Target, an Hpt domain-containing protein from Flavobacterium sp.: MAINYNLAKVFALADGDTDFVLKIARIFVEDVPKDLKELEKAIKQKKYEEAFLFAHKIKPSLELFGMLITHDDIILIESWAQLKGKRKEIAATFDSIKIQIGKAIKEIKKDYSIQ

Starting antibody Fv: VH: QVQLLQGGAGLLKPSETLSLTCAVYGGSFRLYIWSWIRQPPGKGLEWIGEIRHNGRANYNPSLESRISISVDTSKNQVFLRVRFVTAADTAVYFCSGRGILTPSEDALGIWGQGTMVTVSS VL: DIVMTQSPLSLPVTPGEPASISCRSSQSLVSSDGYSNLVWYLQKPGQAPHLLIYLARFRESGVPGRFSGSGSGTDFTLKISRVEVEDVGVYYCMQKGEGPLTFGQGTKLEIK

Here is the predicted structure of the unmutated complex.
Amino acid sequence: MAINYNLAKVFALADGDTDFVLKIARIFVEDVPKDLKELEKAIKQKKYEEAFLFAHKIKPSLELFGMLITHDDIILIESWAQLKGKRKEIAATFDSIKIQIGKAIKEIKKDYSIQ
Amino acid sequence: QVQLLQGGAGLLKPSETLSLTCAVYGGSFRLYIWSWIRQPPGKGLEWIGEIRHNGRANYNPSLESRISISVDTSKNQVFLRVRFVTAADTAVYFCSGRGILTPSEDALGIWGQGTMVTVSS
Amino acid sequence: DIVMTQSPLSLPVTPGEPASISCRSSQSLVSSDGYSNLVWYLQKPGQAPHLLIYLARFRESGVPGRFSGSGSGTDFTLKISRVEVEDVGVYYCMQKGEGPLTFGQGTKLEIK
């Protein structure tokens, strides 16, 4: 049983289609890290609109994968970007997001045999 | 990449039922909310309604009494029916999709090429 | 229903010059994340509409940098910094906030 993600919503969408579940898992593993890297770059460079864009892009995936705490933290990133905050205000929040996504991806890869 | 292929073209008589099909290829049907939009010749765009893969639909209230939208998820198809057509229903009809994951759910991002429907006298 | 009002409805331009299209909504489109649920489409002659701008300001992938969106709440603008011949068509704003999706009347951009 995975500790860092929950696919209950994906299974509800799949309605018994296990290939669909695998496809969604592959998309998460392939796309979310790329968006997360762009988000990190945008935060460091204070490119607020880019930071919002990538946080906004990641957000639905976190909800779909049952990563509720990480989802709440990504909303803080969106708000920080809109308010044009200081980097030190959000650094710990971003580090937590990065760690939690990393843990989830490691588990998903193992659970679904994804390289 | 998702592609939408629209079937049917039509010359209809008044009071007939319009039936259109939109086939979805190259993507996950369940990841989109599917919409129908129409455009009378030389005029603007009107949203007809939308449907999720599980059959739950929302309709434009101005058209709701005459329309039904349905899906066949096993065939990745979306259908539109408009009952009791009149000349006012003459339009190009588009199917379109809005994502629920990525790409963003913020817009109708994919569109069919449209189907011309003409209601004669 | 949220009414979307565009101006101008017809916009003749000379290639290389800027263009600006206005869109106003009958009520605020601001969502909980603070951005506005406003979308811009271009419908080239004989084609389906295609997405240009979402959330009032973000360009869709593949859209040239000469297109920009601005505004918030009820007043929105699409700008083209230097119009090219391929930009000819009808521009629509659309709201995705509440009730049925609604479109502006369209702005026909054409070359003088």
């Amino acid at each position: 049983m995975a500790i860092n993600y929950n696919l209950a919503k994906v299974f509800a969408l799949a309605d018994g289609d296990t290939d669909f579940v695998l496809k969604i898992a592959r998309i998460f593993v392939e796309d979310v890290p790329k968006d997360l890297k762009e988000l990190e770059k945008a935060i460091k460079q204070k490119k607020y609109e880019e930071a919002f864009l990538f946080a906004h892009k990641i957000k639905p995936s976190l909800e779909l994968f049952g990563m509720l705490i990480t989802h709440d933290d990504i909303i803080l990133i969106e708000s920080w970007a809109q308010l044009k905050g200081k980097r030190k205000e959000i650094a710990a929040t971003f580090d937590s997001i990065k760690i939690q996504i990393g843990k989830a991806i490691k588990e998903i890869k193992k659970d679904y045999s994804i390289q | 990449q998702v592609q939408l292929l629209q079937g049917g073209a039509g010359l209809l008589k008044p009071s007939e039922t319009l039936s259109l099909t939109c086939a979805v290829y190259g993507g996950s049907f369940r990841l989109y909310i599917w919409s129908w939009i129409r455009q009378p010749p030389g005029k603007g765009l009107e949203w007809i309604g939308e449907i999720r893969h599980n059959g739950r639909a929302n309709y434009n209230p101005s058209l709701e009494s005459r329309i039904s939208i349905s899906v066949d998820t096993s065939k990745n198809q979306v259908f539109l029916r408009v009952r009791f057509v009149t000349a006012a229903d003459t339009a190009v009809y588009f199917c379109s999709g809005r994502g629920i994951l990525t790409p963003s759910e913020d817009a109708l991002g994919i569109w069919g090429q449209g189907t011309m429907v003409t209601v004669s006298s | 229903d949220i009414v979307m009002t565009q101006s101008p409805l017809s916009l003749p331009v000379t290639p290389g010059e800027p263009a600006s299209i206005s869109c106003r909504s009958s009520q605020s489109l601001v969502s909980s994340d603070g951005y506005s649920n406003l979308v811009w489409y271009l419908q080239k002659p004989g084609q389906a509409p295609h997405l240009l701008i979402y959330l009032a300001r973000f360009r869709e992938s593949g859209v040239p940098g000469r297109f920009s969106g601005s505004g918030s709440g009820t007043d929105f603008t699409l700008k083209i910094s230097r119009v090219e011949v391929e930009d000819v068509g009808v521009y629509y704003c659309m709201q995705k906030g509440e009730g049925p999706l609604t479109f502006g009347q369209g702005t026909k951009l054409e070359i003088k």

The site is mostly helical. Heavy-chain loops meet a nonpolar patch around Leu13, Phe20 and Ile24 and reach Pro60 and Leu64, while the light chain faces Glu49, Phe52, Leu53 and His56. Binder residues are prefixed H: or L: and numbered sequentially along each chain, not by an antibody scheme; target residues have no prefix. All structures and binding effects here are predicted, not measured.

H:S28L in CDR-H1, together with H:P103A in CDR-H3, gives a better predicted binder than the start. H:Ser28 hydrogen-bonds to Lys23, whereas leucine lies against both Lys23 and Phe20, plausibly extending the nonpolar interface. H:Pro103 has no lasting contact, and alanine only grazes Lys57. Neither substitution can be credited alone, and both enter the running best.

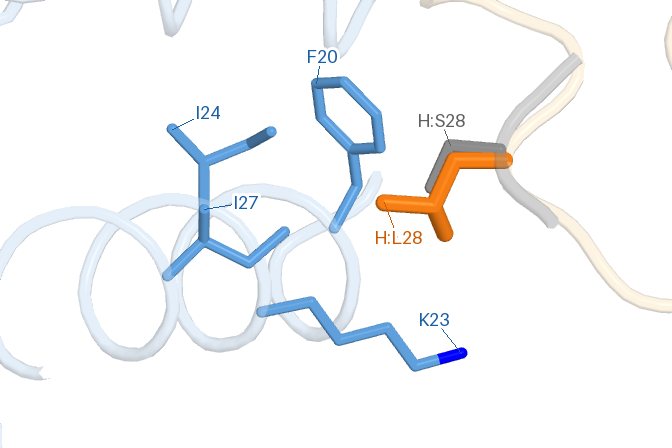
H:S28L near Phe20, Lys23, Ile24 and Ile27, with the old side chain gray, the new one orange and target residues blue. The close-ups each come from a single predicted structure, whose polar contacts are dashed; the text follows the consensus of the predictions, so the two can differ.

The predicted effect of H:L28S with H:I100V is strongly negative. The variant cannot be placed reliably on the target. Serine gives up leucine's nonpolar contact with Phe20 and Lys23, and valine shortens a CDR-H3 side chain that rests on Leu13. Either change could be responsible.

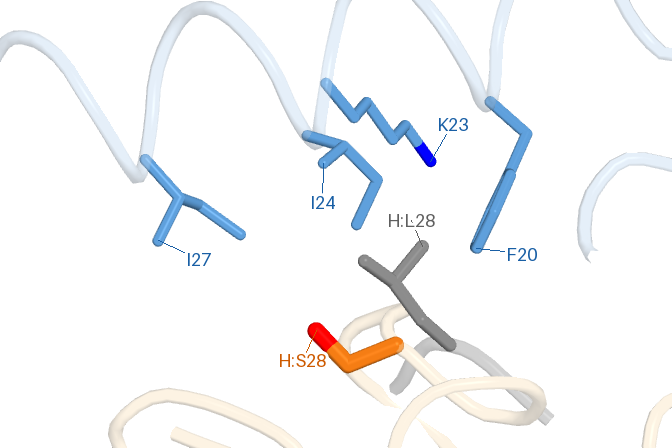
H:L28S near Phe20, Lys23, Ile24 and Ile27.

L:F58S in CDR-L2 makes a much poorer predicted binder. L:Phe58 lies against Phe52, and with serine no dependable complex emerges. A small polar side chain probably cannot cover the target's aromatic ring as phenylalanine does.

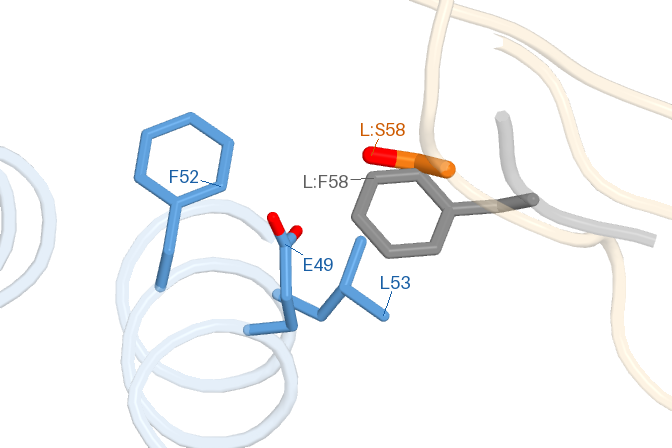
L:F58S beside Glu49, Phe52 and Leu53.

For H:L101I in CDR-H3, the predicted effect is about neutral. Both isomers contact Leu64, suggesting that this nonpolar spot tolerates either branching pattern. H:Leu28 also picks up Ile27, to no evident benefit, and the running best keeps H:Leu101.

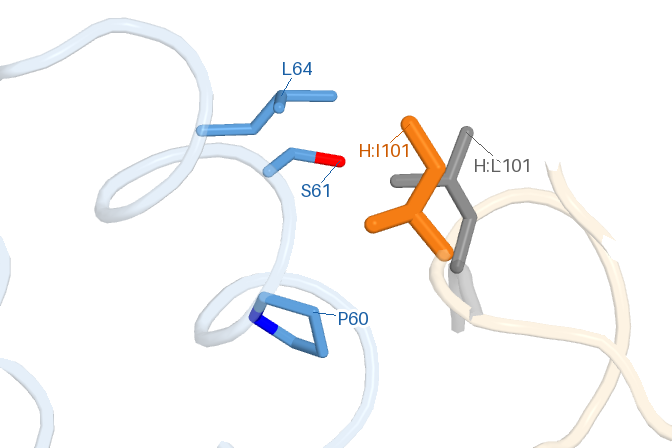
H:L101I beside Pro60, Ser61 and Leu64.

L:L55H, in CDR-L2, has a strongly negative predicted effect. Leucine sits against His56, while the histidine variant has no trustworthy placement. A flat, polar ring may fit this space less well than an aliphatic side chain.

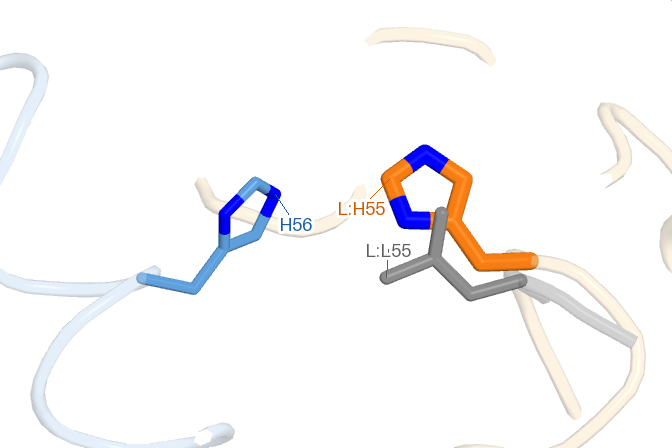
L:L55H next to His56.

With H:I100L, predicted binding is essentially unchanged. Isoleucine's contact with Leu13 gives way to a faint one between leucine and Pro60, so that particular Leu13 contact appears dispensable. H:Ile100 stays.

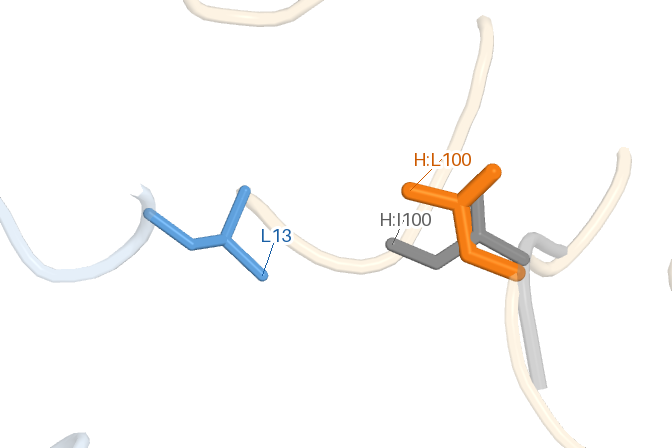
H:I100L next to Leu13.

The CDR-H1 variant H:R30V is a far poorer predicted binder. H:Arg30 hydrogen-bonds to the Leu13 backbone, lies along Ala14 and Phe20, and forms a salt bridge with Asp17. Valine has neither the reach nor the polar tip for that combination, which may be why the model finds no convincing binding mode.

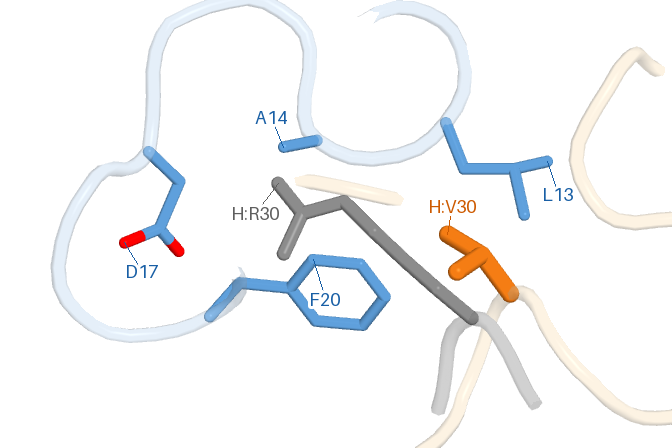
H:R30V among Leu13, Ala14, Asp17 and Phe20.

H:R30I likewise has a large negative predicted effect, and its placement is uncertain. Isoleucine offers more nonpolar surface than valine but still cannot replace arginine's side-chain hydrogen bonding or charge. Hydrophobic bulk alone seems insufficient here.

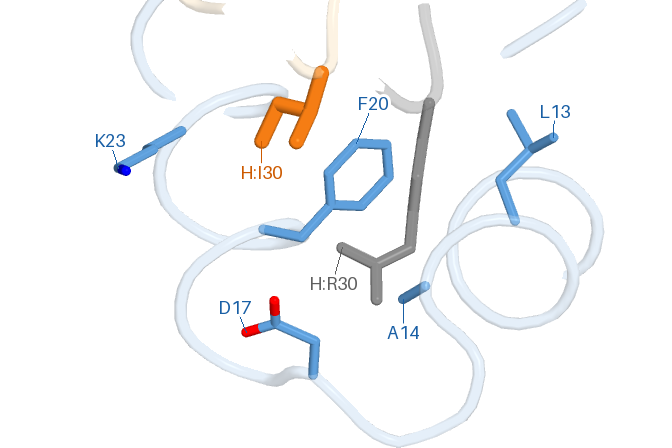
H:R30I among Leu13, Ala14, Asp17, Phe20 and Lys23.

At the neighboring position, H:L31Q yields a much poorer predicted binder. H:Leu31 nestles against Phe20 and Ile24, and the glutamine variant settles into no reliable complex. Burying an amide against side chains that cannot hydrogen-bond to it is a likely cost.

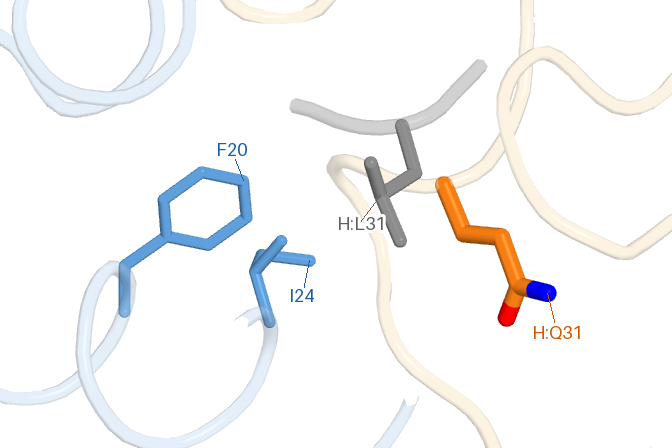
H:L31Q facing Phe20 and Ile24.

The predicted effect of H:E105T in CDR-H3 is negligible. Glutamate only brushes Pro60, and threonine makes no persistent contact, so the glutamate seems to contribute little. H:Ile100 also loses Leu13 without apparent penalty. The substitution is not kept.

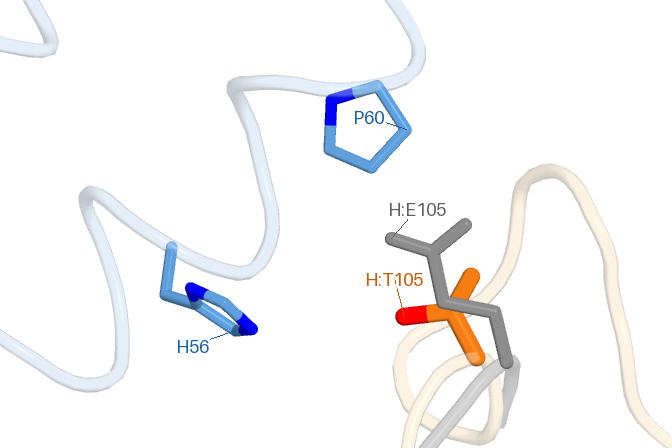
H:E105T near His56 and Pro60.

Combining H:E105D with L:D33N in CDR-L1 produces a better predicted binder. L:Asp33 sits close to the like-charged Glu78; asparagine removes that charge and retains the backbone hydrogen bond to Gln82, though the Phe52 contact drops out. The shorter H:Asp105 grazes His56 instead of Pro60, and H:Asp106 loses its hydrogen bond to His56. Relief of repulsion is a plausible explanation, but the two effects are not separated. Both substitutions join the running best.

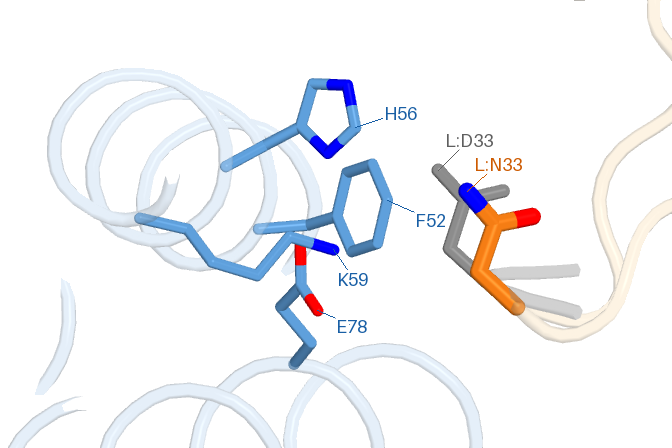
L:D33N near Phe52, His56, Lys59 and Glu78.

For H:L31K with L:N33W, the predicted effect is strongly negative, and no credible bound arrangement appears. Lysine puts a charge where leucine meets Phe20 and Ile24, echoing the polar glutamine substitution. Tryptophan adds considerable bulk where asparagine's backbone bonds to Gln82. Either or both may be at fault.

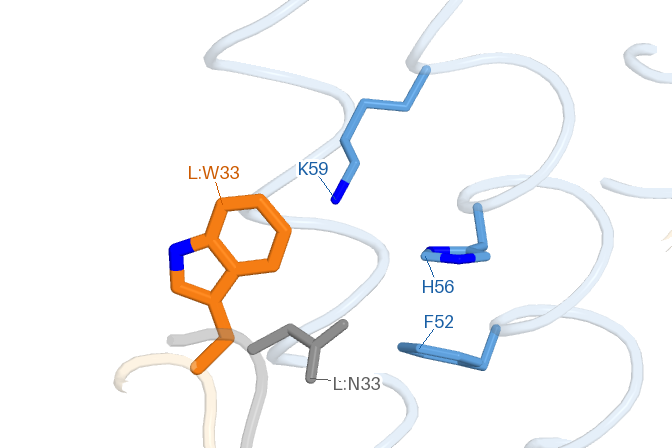
L:N33W near Phe52, His56 and Lys59, with the variant overlaid on the earlier design's pose.

L:N33F plus L:L55A also makes a far poorer predicted binder, with no well-defined complex. Phenylalanine may crowd the position near Gln82, while alanine removes most of the side chain that meets His56. Since the aromatics at L:33 come paired with other changes, their own cost is unresolved.

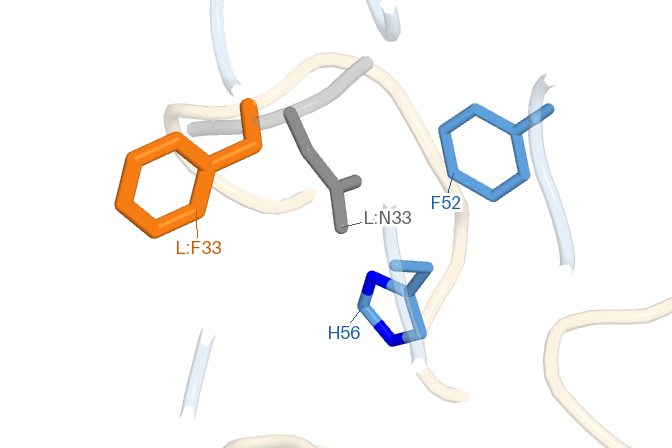
L:N33F near Phe52 and His56, with the variant overlaid on the earlier design's pose.

L:P100L in CDR-L3 has a positive predicted effect. Neither proline nor leucine is in sustained contact with the target, so direct contacts do not explain the gain. Releasing proline's backbone constraint might let nearby loops settle differently, but that is conjecture. This variant becomes the running best.

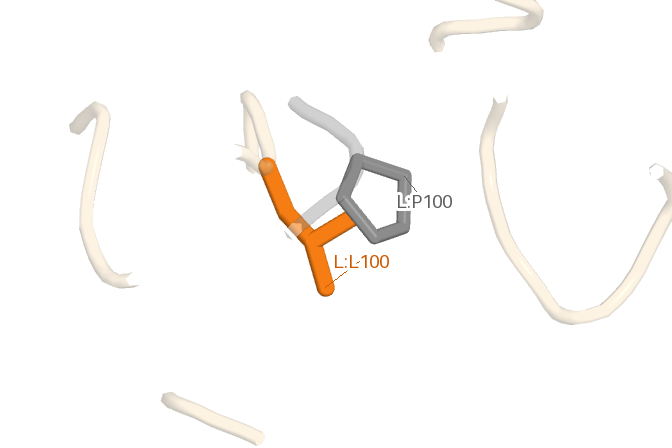
L:P100L, with no target residue close enough to be drawn.

Pairing H:A103M with L:L55N gives a much poorer predicted binder. In the running best, H:Ala103 makes a backbone hydrogen bond to His56 and rests against Lys57, while L:Leu55 lightly contacts Phe52 and His56. The variant's position on the target is unresolved. Methionine may be too large for this close approach, or asparagine may be a poor stand-in for leucine, in line with the other L:55 variants.

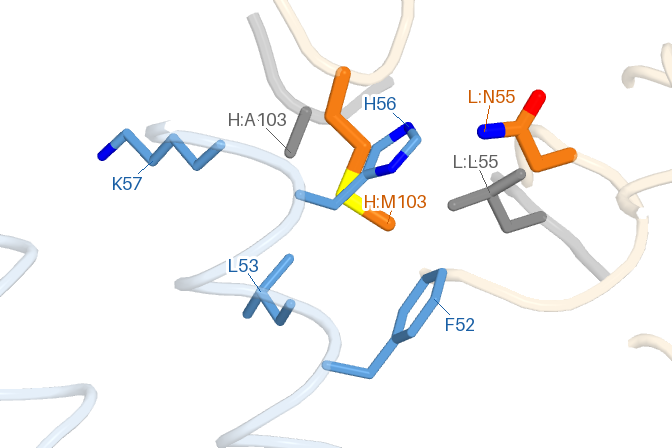
H:A103M and L:L55N around Phe52, Leu53, His56 and Lys57.

H:D105N with L:F58Y leaves predicted binding about level. H:Asp105 now lies against His56 and hydrogen-bonds to it, whereas asparagine only skims His56 and Pro60. Tyrosine preserves the ring's contacts with Glu49, Phe52 and Leu53 and adds a hydrogen bond to the Glu49 backbone. Elsewhere, L:Leu55 closes in on His56, and L:Asn33 loses the Phe52 contact it has in the running best. Gains and losses may cancel, and neither substitution is carried forward.

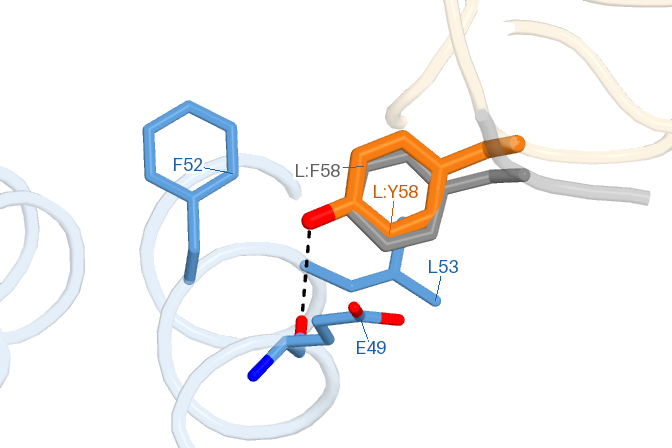
L:F58Y beside Glu49, Phe52 and Leu53.

The predicted effect of H:R30I with H:I100L is large and negative. Ile30 of the heavy chain still touches Leu13 and Phe20 but lacks arginine's hydrogen bonds to the Leu13 and Ala14 backbone. H:Leu100 keeps a marginal contact with Pro60 but none with Leu13, H:Leu31 loses Phe20, and H:Ala103 loses Lys57. The earlier single substitutions point to arginine's removal as the likelier cause.

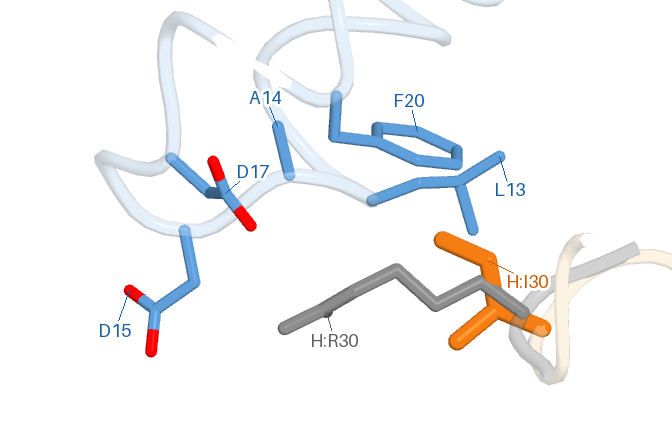
H:R30I among Leu13, Ala14, Asp15, Asp17 and Phe20.

The best design overall carries H:S28L, H:P103A, H:E105D, L:D33N and L:P100L. It is a far better predicted binder than the start, and its interface is modelled with confidence.

Final sequence: VH: QVQLLQGGAGLLKPSETLSLTCAVYGGLFRLYIWSWIRQPPGKGLEWIGEIRHNGRANYNPSLESRISISVDTSKNQVFLRVRFVTAADTAVYFCSGRGILTASDDALGIWGQGTMVTVSS VL: DIVMTQSPLSLPVTPGEPASISCRSSQSLVSSNGYSNLVWYLQKPGQAPHLLIYLARFRESGVPGRFSGSGSGTDFTLKISRVEVEDVGVYYCMQKGEGLLTFGQGTKLEIK

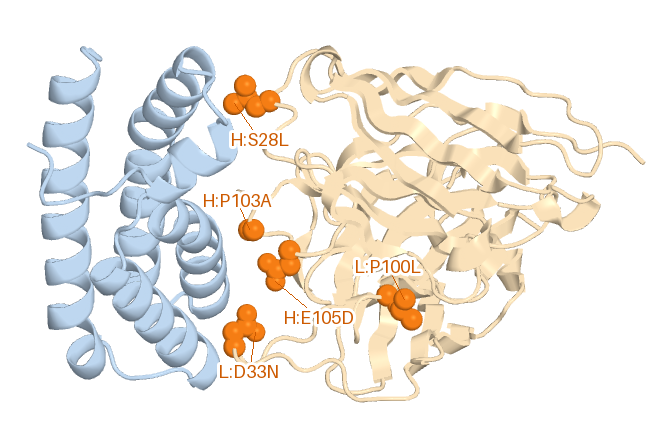
The final complex, with the target pale blue, the binder pale orange and side chains that differ from the start as orange spheres.

The predictions favor nonpolar coverage of Phe20 by H:Leu28 and H:Leu31, with the latter also reaching Ile24. Between them, H:30 needs a long hydrogen-bond donor: arginine engages the Leu13 and Ala14 backbone, although its Asp17 salt bridge is absent from the final model. H:His53 also covers Leu13, and leucine or isoleucine suits H:101 against Leu64.

Around Phe52 and Leu53, they favor an aromatic ring at L:58, accompanied by L:Tyr35 and the framework residue L:Tyr54, with L:Arg57 pairing with Glu49. Near His56, the favored combination is leucine at L:55, a small residue at H:103 and aspartate at H:105. Neutral asparagine at L:33 avoids placing an acid near Glu78, and L:Leu100 helps without a direct contact.

The changes to avoid are polar residues at H:31, short nonpolar replacements for H:Arg30, loss of the ring at L:58 and replacement of L:Leu55. Aromatics at L:33, methionine at H:103 and valine at H:100 are also suspect, though the evidence against them comes only from paired substitutions.